Side-chain edits in a nanobody designed against a bacterial ribosome-associated protein

The target was a bacterial ribosome-associated protein: MTNRDDHAATTSDAPAHAESLPLRDDMIRLGQALKLAALVDDGAMAREVIEAGEVTVNGQVRTQRGAQLRDGDVVEFAGEAFVVAASRA

The starting binder was a nanobody, numbered sequentially along its chain: QLQLVESGGGLVQAGGSLRLSCTASGSAENRGWFRQGPGKEREFVAYISWDASRIYYADSVKGRFTISRDNAKNTLYLQMNSLKSEDTAVYYCAAAEGGRLARFVWGKGTRVTVSS

The two are predicted to dock like this:
Amino acid sequence: MTNRDDHAATTSDAPAHAESLPLRDDMIRLGQALKLAALVDDGAMAREVIEAGEVTVNGQVRTQRGAQLRDGDVVEFAGEAFVVAASRA
Amino acid sequence: QLQLVESGGGLVQAGGSLRLSCTASGSAENRGWFRQGPGKEREFVAYISWDASRIYYADSVKGRFTISRDNAKNTLYLQMNSLKSEDTAVYYCAAAEGGRLARFVWGKGTRVTVSS
Repeated sequence: MTNRDDHAATTSDAPAHAESLPLRDDMIRLGQALKLAALVDDGAMAREVIEAGEVTVNGQVRTQRGAQLRDGDVVEFAGEAFVVAASRA
Repeated sequence: QLQLVESGGGLVQAGGSLRLSCTASGSAENRGWFRQGPGKEREFVAYISWDASRIYYADSVKGRFTISRDNAKNTLYLQMNSLKSEDTAVYYCAAAEGGRLARFVWGKGTRVTVSS
């Protein structure tokens, strides 16, 4: 049964308007996290590795450089791992 | 320099349980467990914040594994129930310190082998 399964095209529907929420001080985008961790030199490299499926968040591949990370999210790339830690005063 | 020493690994039959421990040489903030199975890359298993107010698990272990910590003993635990052959891996205790984006460091690992 090798059809195109079926429409995994589920996509996505609604959430297409991610830019509608402003970032908070305790949030960071995935591409910025890779840059701040010095795992990539710039945003173009961040985009490339993320879109190639080389980065996971909480064990799941994420392919959008703009994905917002929250307190406790664990990012893995290139054998390194980081956690977003909310400010606690 | 913070040192992390895992223990509690071993051979266990599928369906069984095992508890891993990890002692840190000093106070360690945010903690986690990672694992590396044969032929695979290291992957996230579980995270617990310094005050245990935030706990997250990888989907593959949710409902079967429980992370906890005893800050008085600088010790992190991973209770693993309903073990499956796919849980066979070297398990690494991890600690992360720092500000908003904190890098994990790992111990030497303890091997868990789940046999059928």

All structures and outcomes described here were computational predictions, not measurements.

The first candidate combined two binder edits, Arg100 to Ile and Leu101 to Pro, and modelling suggested looser binding than for the starting design, the initial incumbent. Arg100 had hydrogen-bonded to the target backbone from Asp25 to Met27, while Leu101 lay against the target's Ala33, Leu36, Ala37 and Phe82. The candidate could not be placed reliably on the target, and neither edit could be blamed individually.

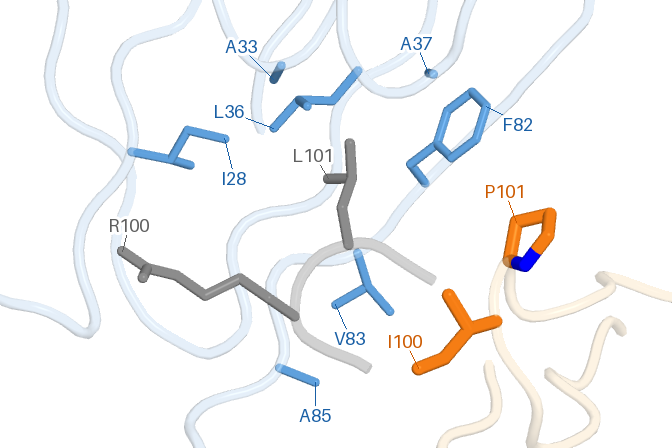
Arg100 to Ile and Leu101 to Pro, overlaid on the incumbent's pose, with old side chains gray, new ones orange and target residues, including Leu36, Phe82 and Ala85, blue. Here and below, any dashes link polar atoms that lie close in one sampled model; the description keeps to bonds found in a majority of the models.

For Arg100 to Leu, the predicted change in binding was negligible, and the incumbent stayed. Leucine gave up the contacts with the target's Asp25, Asp26 and Met27 but kept a main-chain hydrogen bond to its Ala85. The long, charged side chain of arginine therefore appeared dispensable.

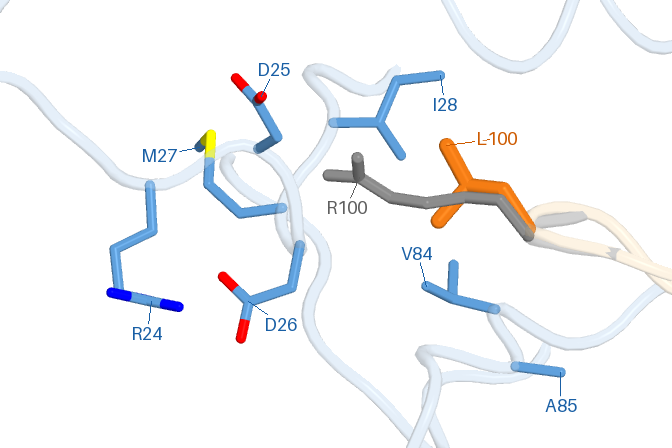
Arg100 to Leu, with the target's Asp25, Asp26, Met27 and Ala85.

Asn30 to His was predicted to make a far better binder, which became the incumbent. Asparagine had only grazed the target's Ala85, whereas histidine rested against Val83 on a target strand. The flat ring probably covered this hydrophobic side chain as the small amide could not. The gain came despite losses elsewhere, including the contacts of the binder's Glu29 and Trp50 with the target's Arg88.

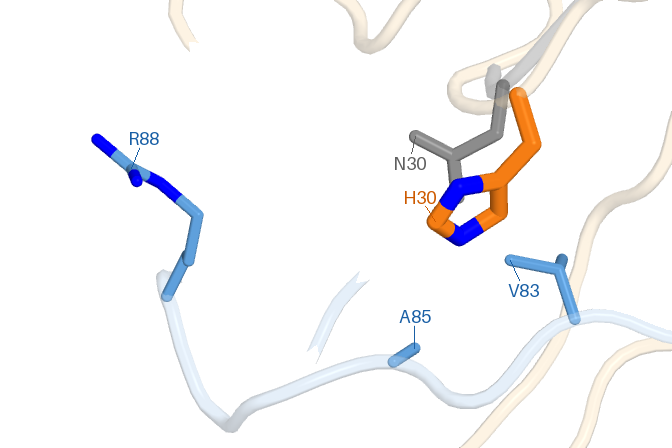
Asn30 to His, with the target's Val83, Ala85 and Arg88.

The computed effect of Leu101 to His was a large reduction in target engagement, so leucine was kept. It had occupied a nonpolar patch between the target's helical Ala33, Leu36 and Ala37 and its strand residues Phe82 and Val84. Histidine yielded no dependable complex, plausibly because its polar ring would find few hydrogen-bond partners there.

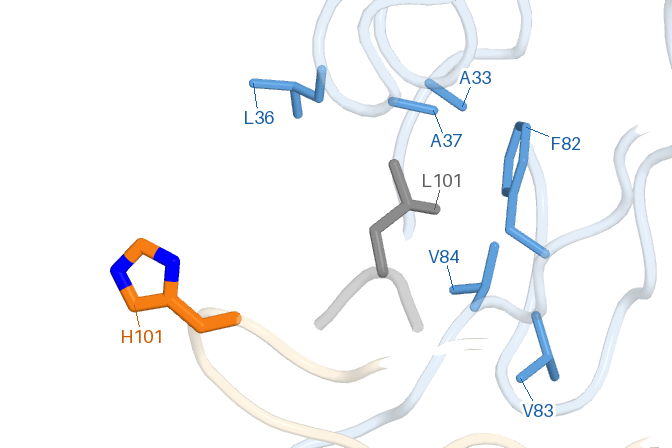
Leu101 to His, overlaid on the incumbent's pose beside the target's Ala33, Leu36, Ala37 and Phe82.

With Arg100 to Ile alone, predicted affinity declined, and the edit was dropped. In this incumbent, arginine's only steady contact was the main-chain hydrogen bond to the target's Ala85. Isoleucine made the same bond, so the contacts did not explain the decline.

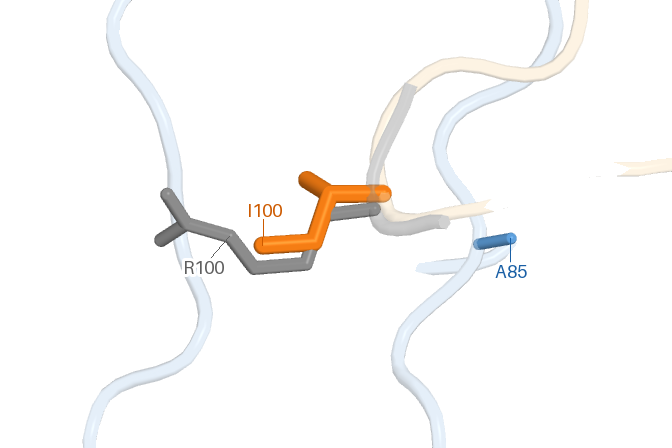
Arg100 to Ile, with the target's Ala85.

When Phe104 was changed to Trp, the modelled interaction suffered badly, and the incumbent stood. Phenylalanine had lain across the target's strand residues Val74, Ala81, Phe82 and Val83, with a main-chain hydrogen bond to Ala81. The candidate's placement was uncertain, suggesting that the larger indole did not match this surface.

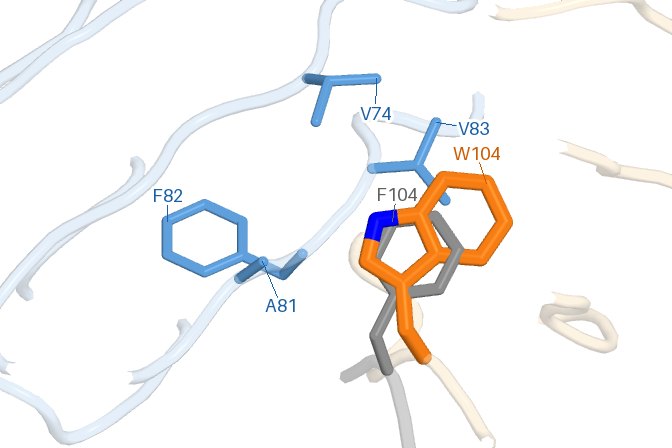
Phe104 to Trp, with the target's Val74, Ala81, Phe82 and Val83.

Modelling suggested that Arg103 to Phe together with Phe104 to Met loosened binding greatly, and neither was retained. The pair removed the charge that had formed a salt bridge with the target's Glu80 and exchanged the ring over the target strands for a flexible chain. No reliable complex emerged, and either edit, or both, could have been responsible.

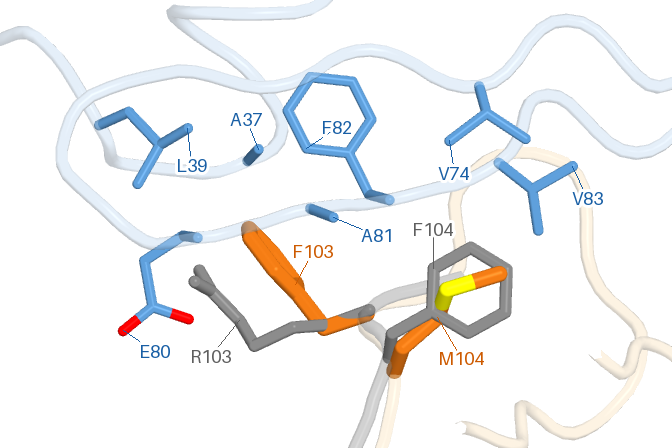
Arg103 to Phe and Phe104 to Met, overlaid on the incumbent's pose near the target's Val74, Glu80 and Phe82.

For Glu97 to Gly with Leu101 to Val, the predicted change was an increase in binding, and both edits entered the incumbent. Position 97 had no persistent target contact before or after. The shorter valine still touched the target's Leu36, Ala37 and Phe82, though not Ala33 or Val84 in this model. It seemed sufficient for the nonpolar patch, while glycine may have altered the binder loop, but the gain could not be assigned to either.

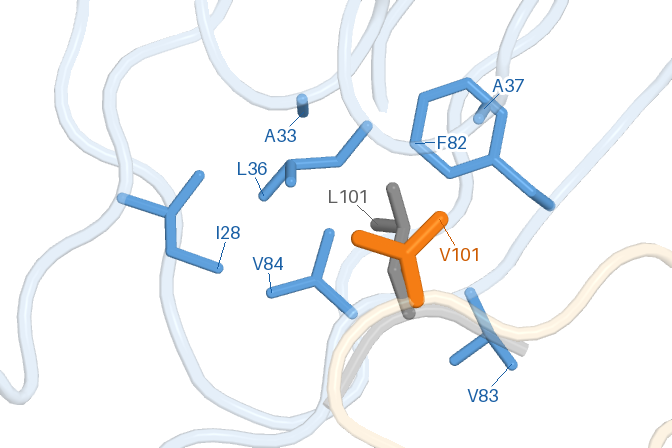
Leu101 to Val, with the target's Ala33, Leu36, Ala37, Phe82 and Val84.

Phe104 to Ile was predicted to leave a much poorer binder and was discarded. Where phenylalanine had covered the target's Val74 and Ala81 to Val83, isoleucine gave no trustworthy arrangement. Taken with the tryptophan result, this implied that the site favored the size and flat shape of a phenyl ring, beyond simple hydrophobicity.

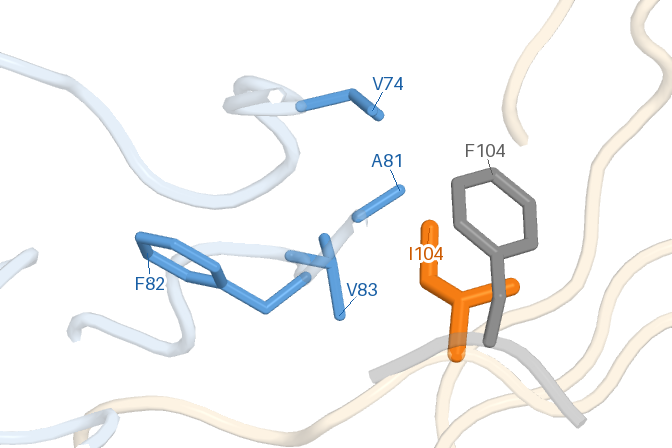
Phe104 to Ile, with the target's Val74, Ala81, Phe82 and Val83.

After Tyr56 to Phe, computed target engagement was comparable to that of the incumbent, which remained in place. Tyrosine had touched the target's Asn58, Arg70 and Gly72 and hydrogen-bonded to the backbone of its Asp71. Phenylalanine kept only the Gly72 contact, and the binder's Arg54 also lost its salt bridge to Asp71. These polar links apparently contributed little on balance.

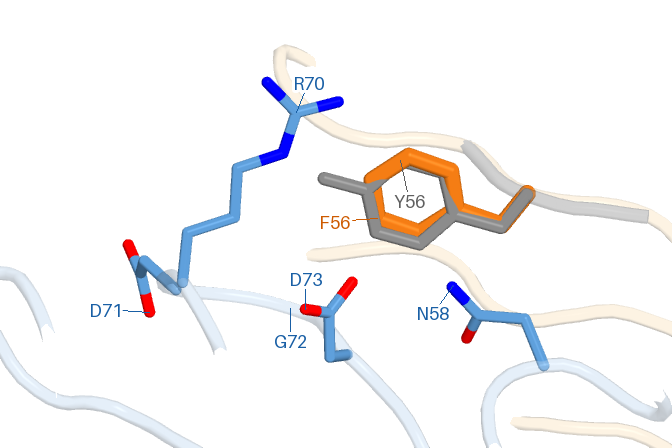
Tyr56 to Phe, with the target's Asn58, Arg70, Asp71 and Gly72.

With Arg54 to Phe, predicted affinity fell sharply, and the edit was rejected. Arginine had paired with Asp71 in a target loop, and the candidate had no well-defined position on the target. Since that salt bridge had vanished without evident cost in the preceding candidate, a poor fit of the rigid ring seemed a likelier cause than the missing charge.

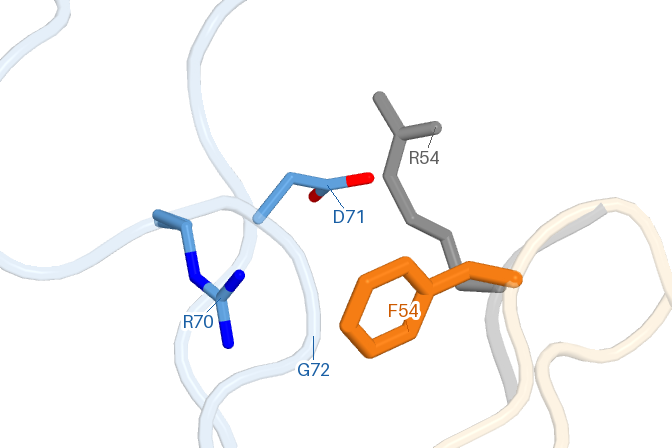
Arg54 to Phe, overlaid on the incumbent's pose beside the target's Arg70, Asp71 and Gly72.

When Ala102 was changed to Tyr, the modelled interaction suffered severely, so alanine stayed. Its main chain had hydrogen-bonded to that of the target's Val83, an arrangement that holds two backbones close together. Tyrosine produced no credible complex, perhaps because that pairing left little room for a bulky side chain.

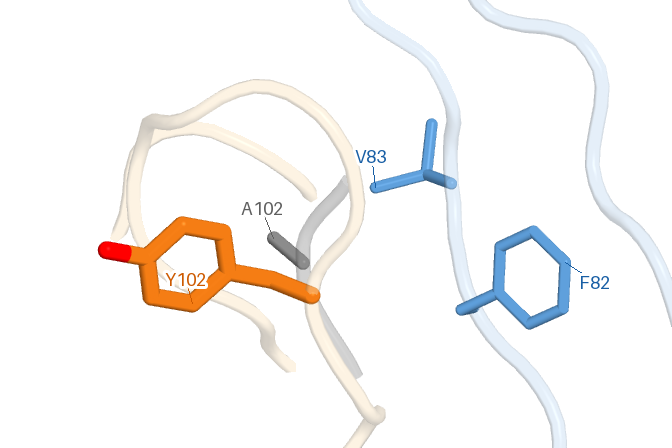
Ala102 to Tyr, overlaid on the incumbent's pose beside the target's Phe82 and Val83.

The modelled complex suggested that Val101 to Phe loosened binding markedly, and valine was retained. The ring kept contact with the target's Phe82 and reached Ala33 and Val84, but lost Leu36 and Ala37. The binder's Arg103 also lost its hydrogen bond to the backbone of the target's Ala37. The added bulk may have pushed the binder loop away from that end of the helix.

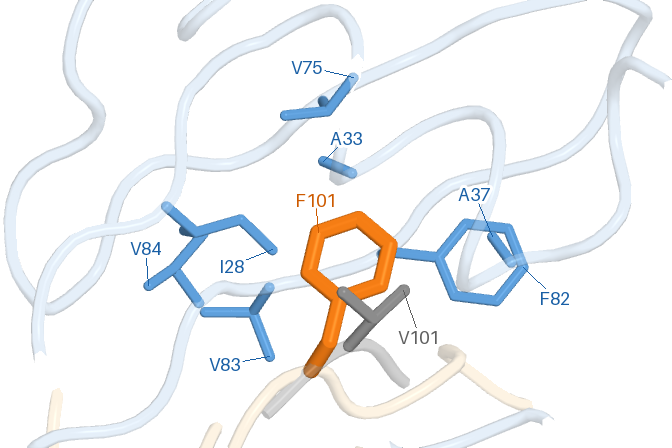
Val101 to Phe, with the target's Ala33, Ala37, Phe82 and Val84.

For Tyr56 to His, the predicted change was a gain in binding, and this candidate became the incumbent. Histidine remained against the target's Asn58 and Gly72 while giving up the Arg70 contact and the hydrogen bond to the Asp71 backbone. A smaller, polar ring may have suited this polar region better than tyrosine or phenylalanine, although no new contact accounted for the gain.

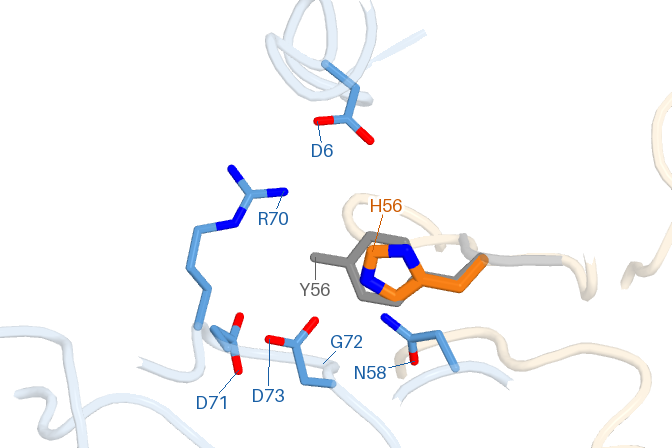
Tyr56 to His, with the previous binder overlaid on the new pose near the target's Asn58, Arg70, Asp71 and Gly72.

Arg54 to Ile was predicted to give a better binder and was carried forward. Arginine had formed a salt bridge with the target's Asp71 and a hydrogen bond to its backbone, but also sat near the target's positively charged Arg70. Isoleucine simply leaned on Asp71. Relief of repulsion may have helped, provided that the replacement was compact, since phenylalanine had also removed the charge, albeit in an earlier incumbent.

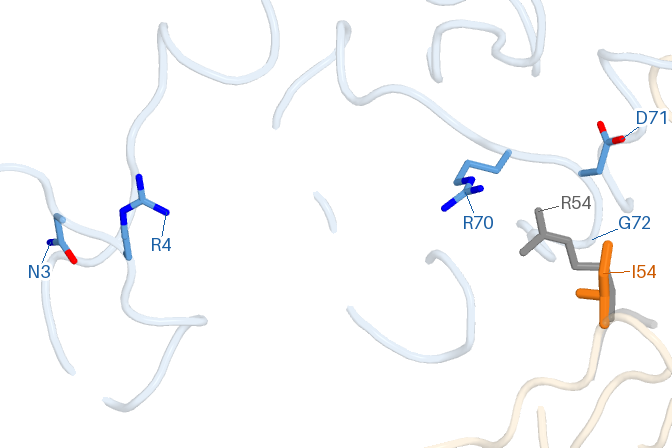
Arg54 to Ile, with the target's Arg70, Asp71 and Gly72.

The computed effect of Val101 to Pro was a steep loss of target engagement, leaving the incumbent unchanged. Valine by then touched the target's Ala33, Leu36, Ala37 and Phe82, whereas the proline candidate could not be positioned with confidence. Proline is similar in size but constrains the backbone, and it may have distorted the segment between the binder's hydrogen-bonded Arg100 and Ala102.

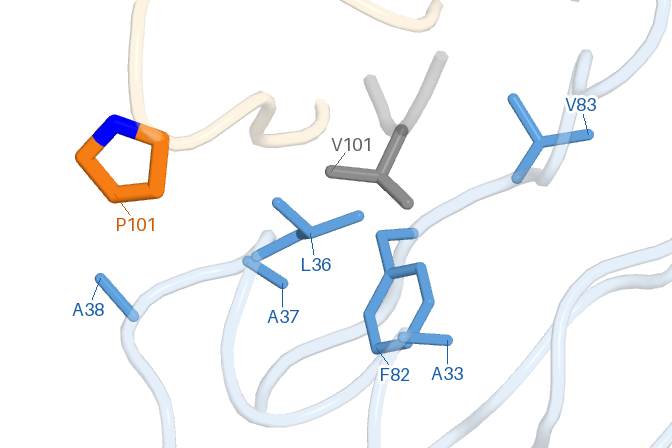
Val101 to Pro, overlaid on the incumbent's pose beside the target's Ala33, Leu36, Ala37 and Phe82.

With Glu29 to Lys, predicted affinity declined greatly, and glutamate was kept. Its salt bridge to the target's Arg88 was present again in this incumbent. The reversal would have set two positive charges together, a likely reason why no convincing complex was obtained.

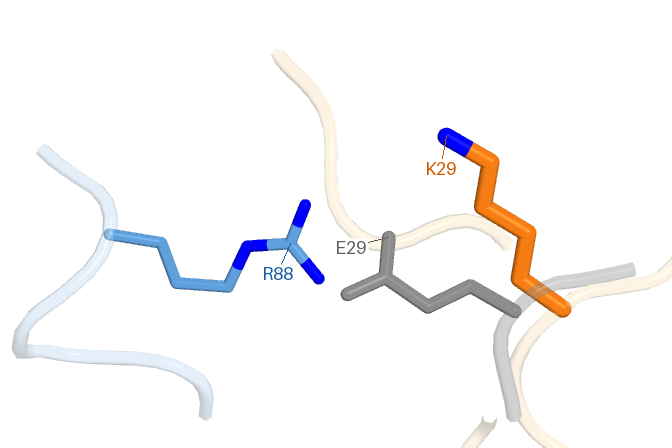
Glu29 to Lys, overlaid on the incumbent's pose beside the target's Arg88.

When His30 to Met was combined with His56 to Asn, the modelled interaction suffered, and both histidines stayed. Methionine did not hold the contact with the target's Val83. Asparagine still met the target's Asn58 and added a hydrogen bond to its Gly72 backbone, while the binder's Phe44 lost touch with the target's Gly59. Reduced packing on Val83 was a plausible cause, but the edits were not tested separately.

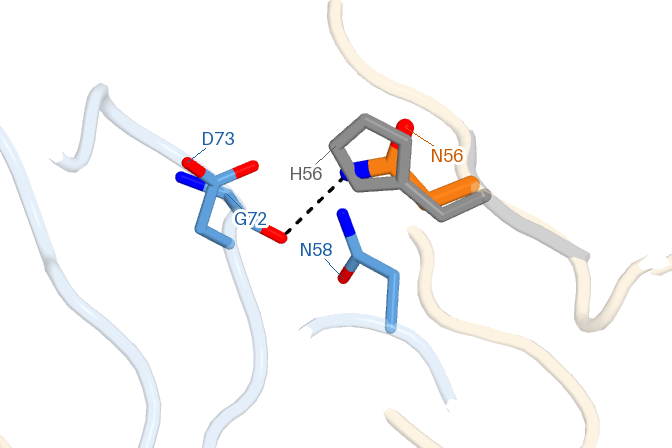
His56 to Asn, with the target's Asn58, Gly72 and Asp73.

The best design overall thus carried Asn30 to His, Arg54 to Ile, Tyr56 to His, Glu97 to Gly and Leu101 to Val, and was predicted to bind far better than the start.

Its sequence was: QLQLVESGGGLVQAGGSLRLSCTASGSAEHRGWFRQGPGKEREFVAYISWDASIIHYADSVKGRFTISRDNAKNTLYLQMNSLKSEDTAVYYCAAAGGGRVARFVWGKGTRVTVSS

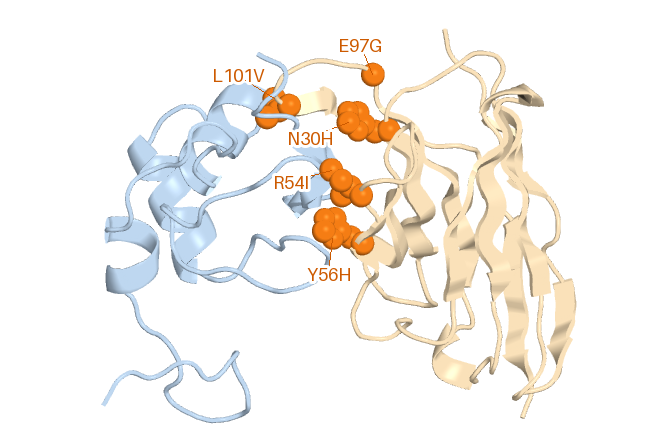
The whole final complex, with the target pale blue, the binder pale orange and side chains that differ from the start as orange spheres.

Overall, the predictions favored a binder that paired its main chain at positions 100, 102 and 104 with the target's Ala85, Val83 and Ala81. Along this segment, they favored an aliphatic valine or leucine at 101, between the target's helix and strand, a small alanine at 102 and phenylalanine at 104. Position 100 accepted arginine or leucine, though isoleucine fared worse. The binder's Arg103 met the target's Glu80 but was never edited alone. Its Phe34, Phe44, Tyr47 and Trp106 supplied further aromatic cover for the target strands and went untested.

Around this core, the predictions favored histidine at 30 against the target's Val83, glutamate at 29 facing its Arg88, a compact, uncharged isoleucine at 54 beside its Asp71, and histidine at 56 against its Asn58. They disfavored proline, histidine or phenylalanine at 101, bulky aromatic rings at 54 and 102, larger or nonaromatic replacements at 104, and positive charge at 29. Side chains of fitting size and shape generally appeared to serve predicted binding better than those that merely made more contacts.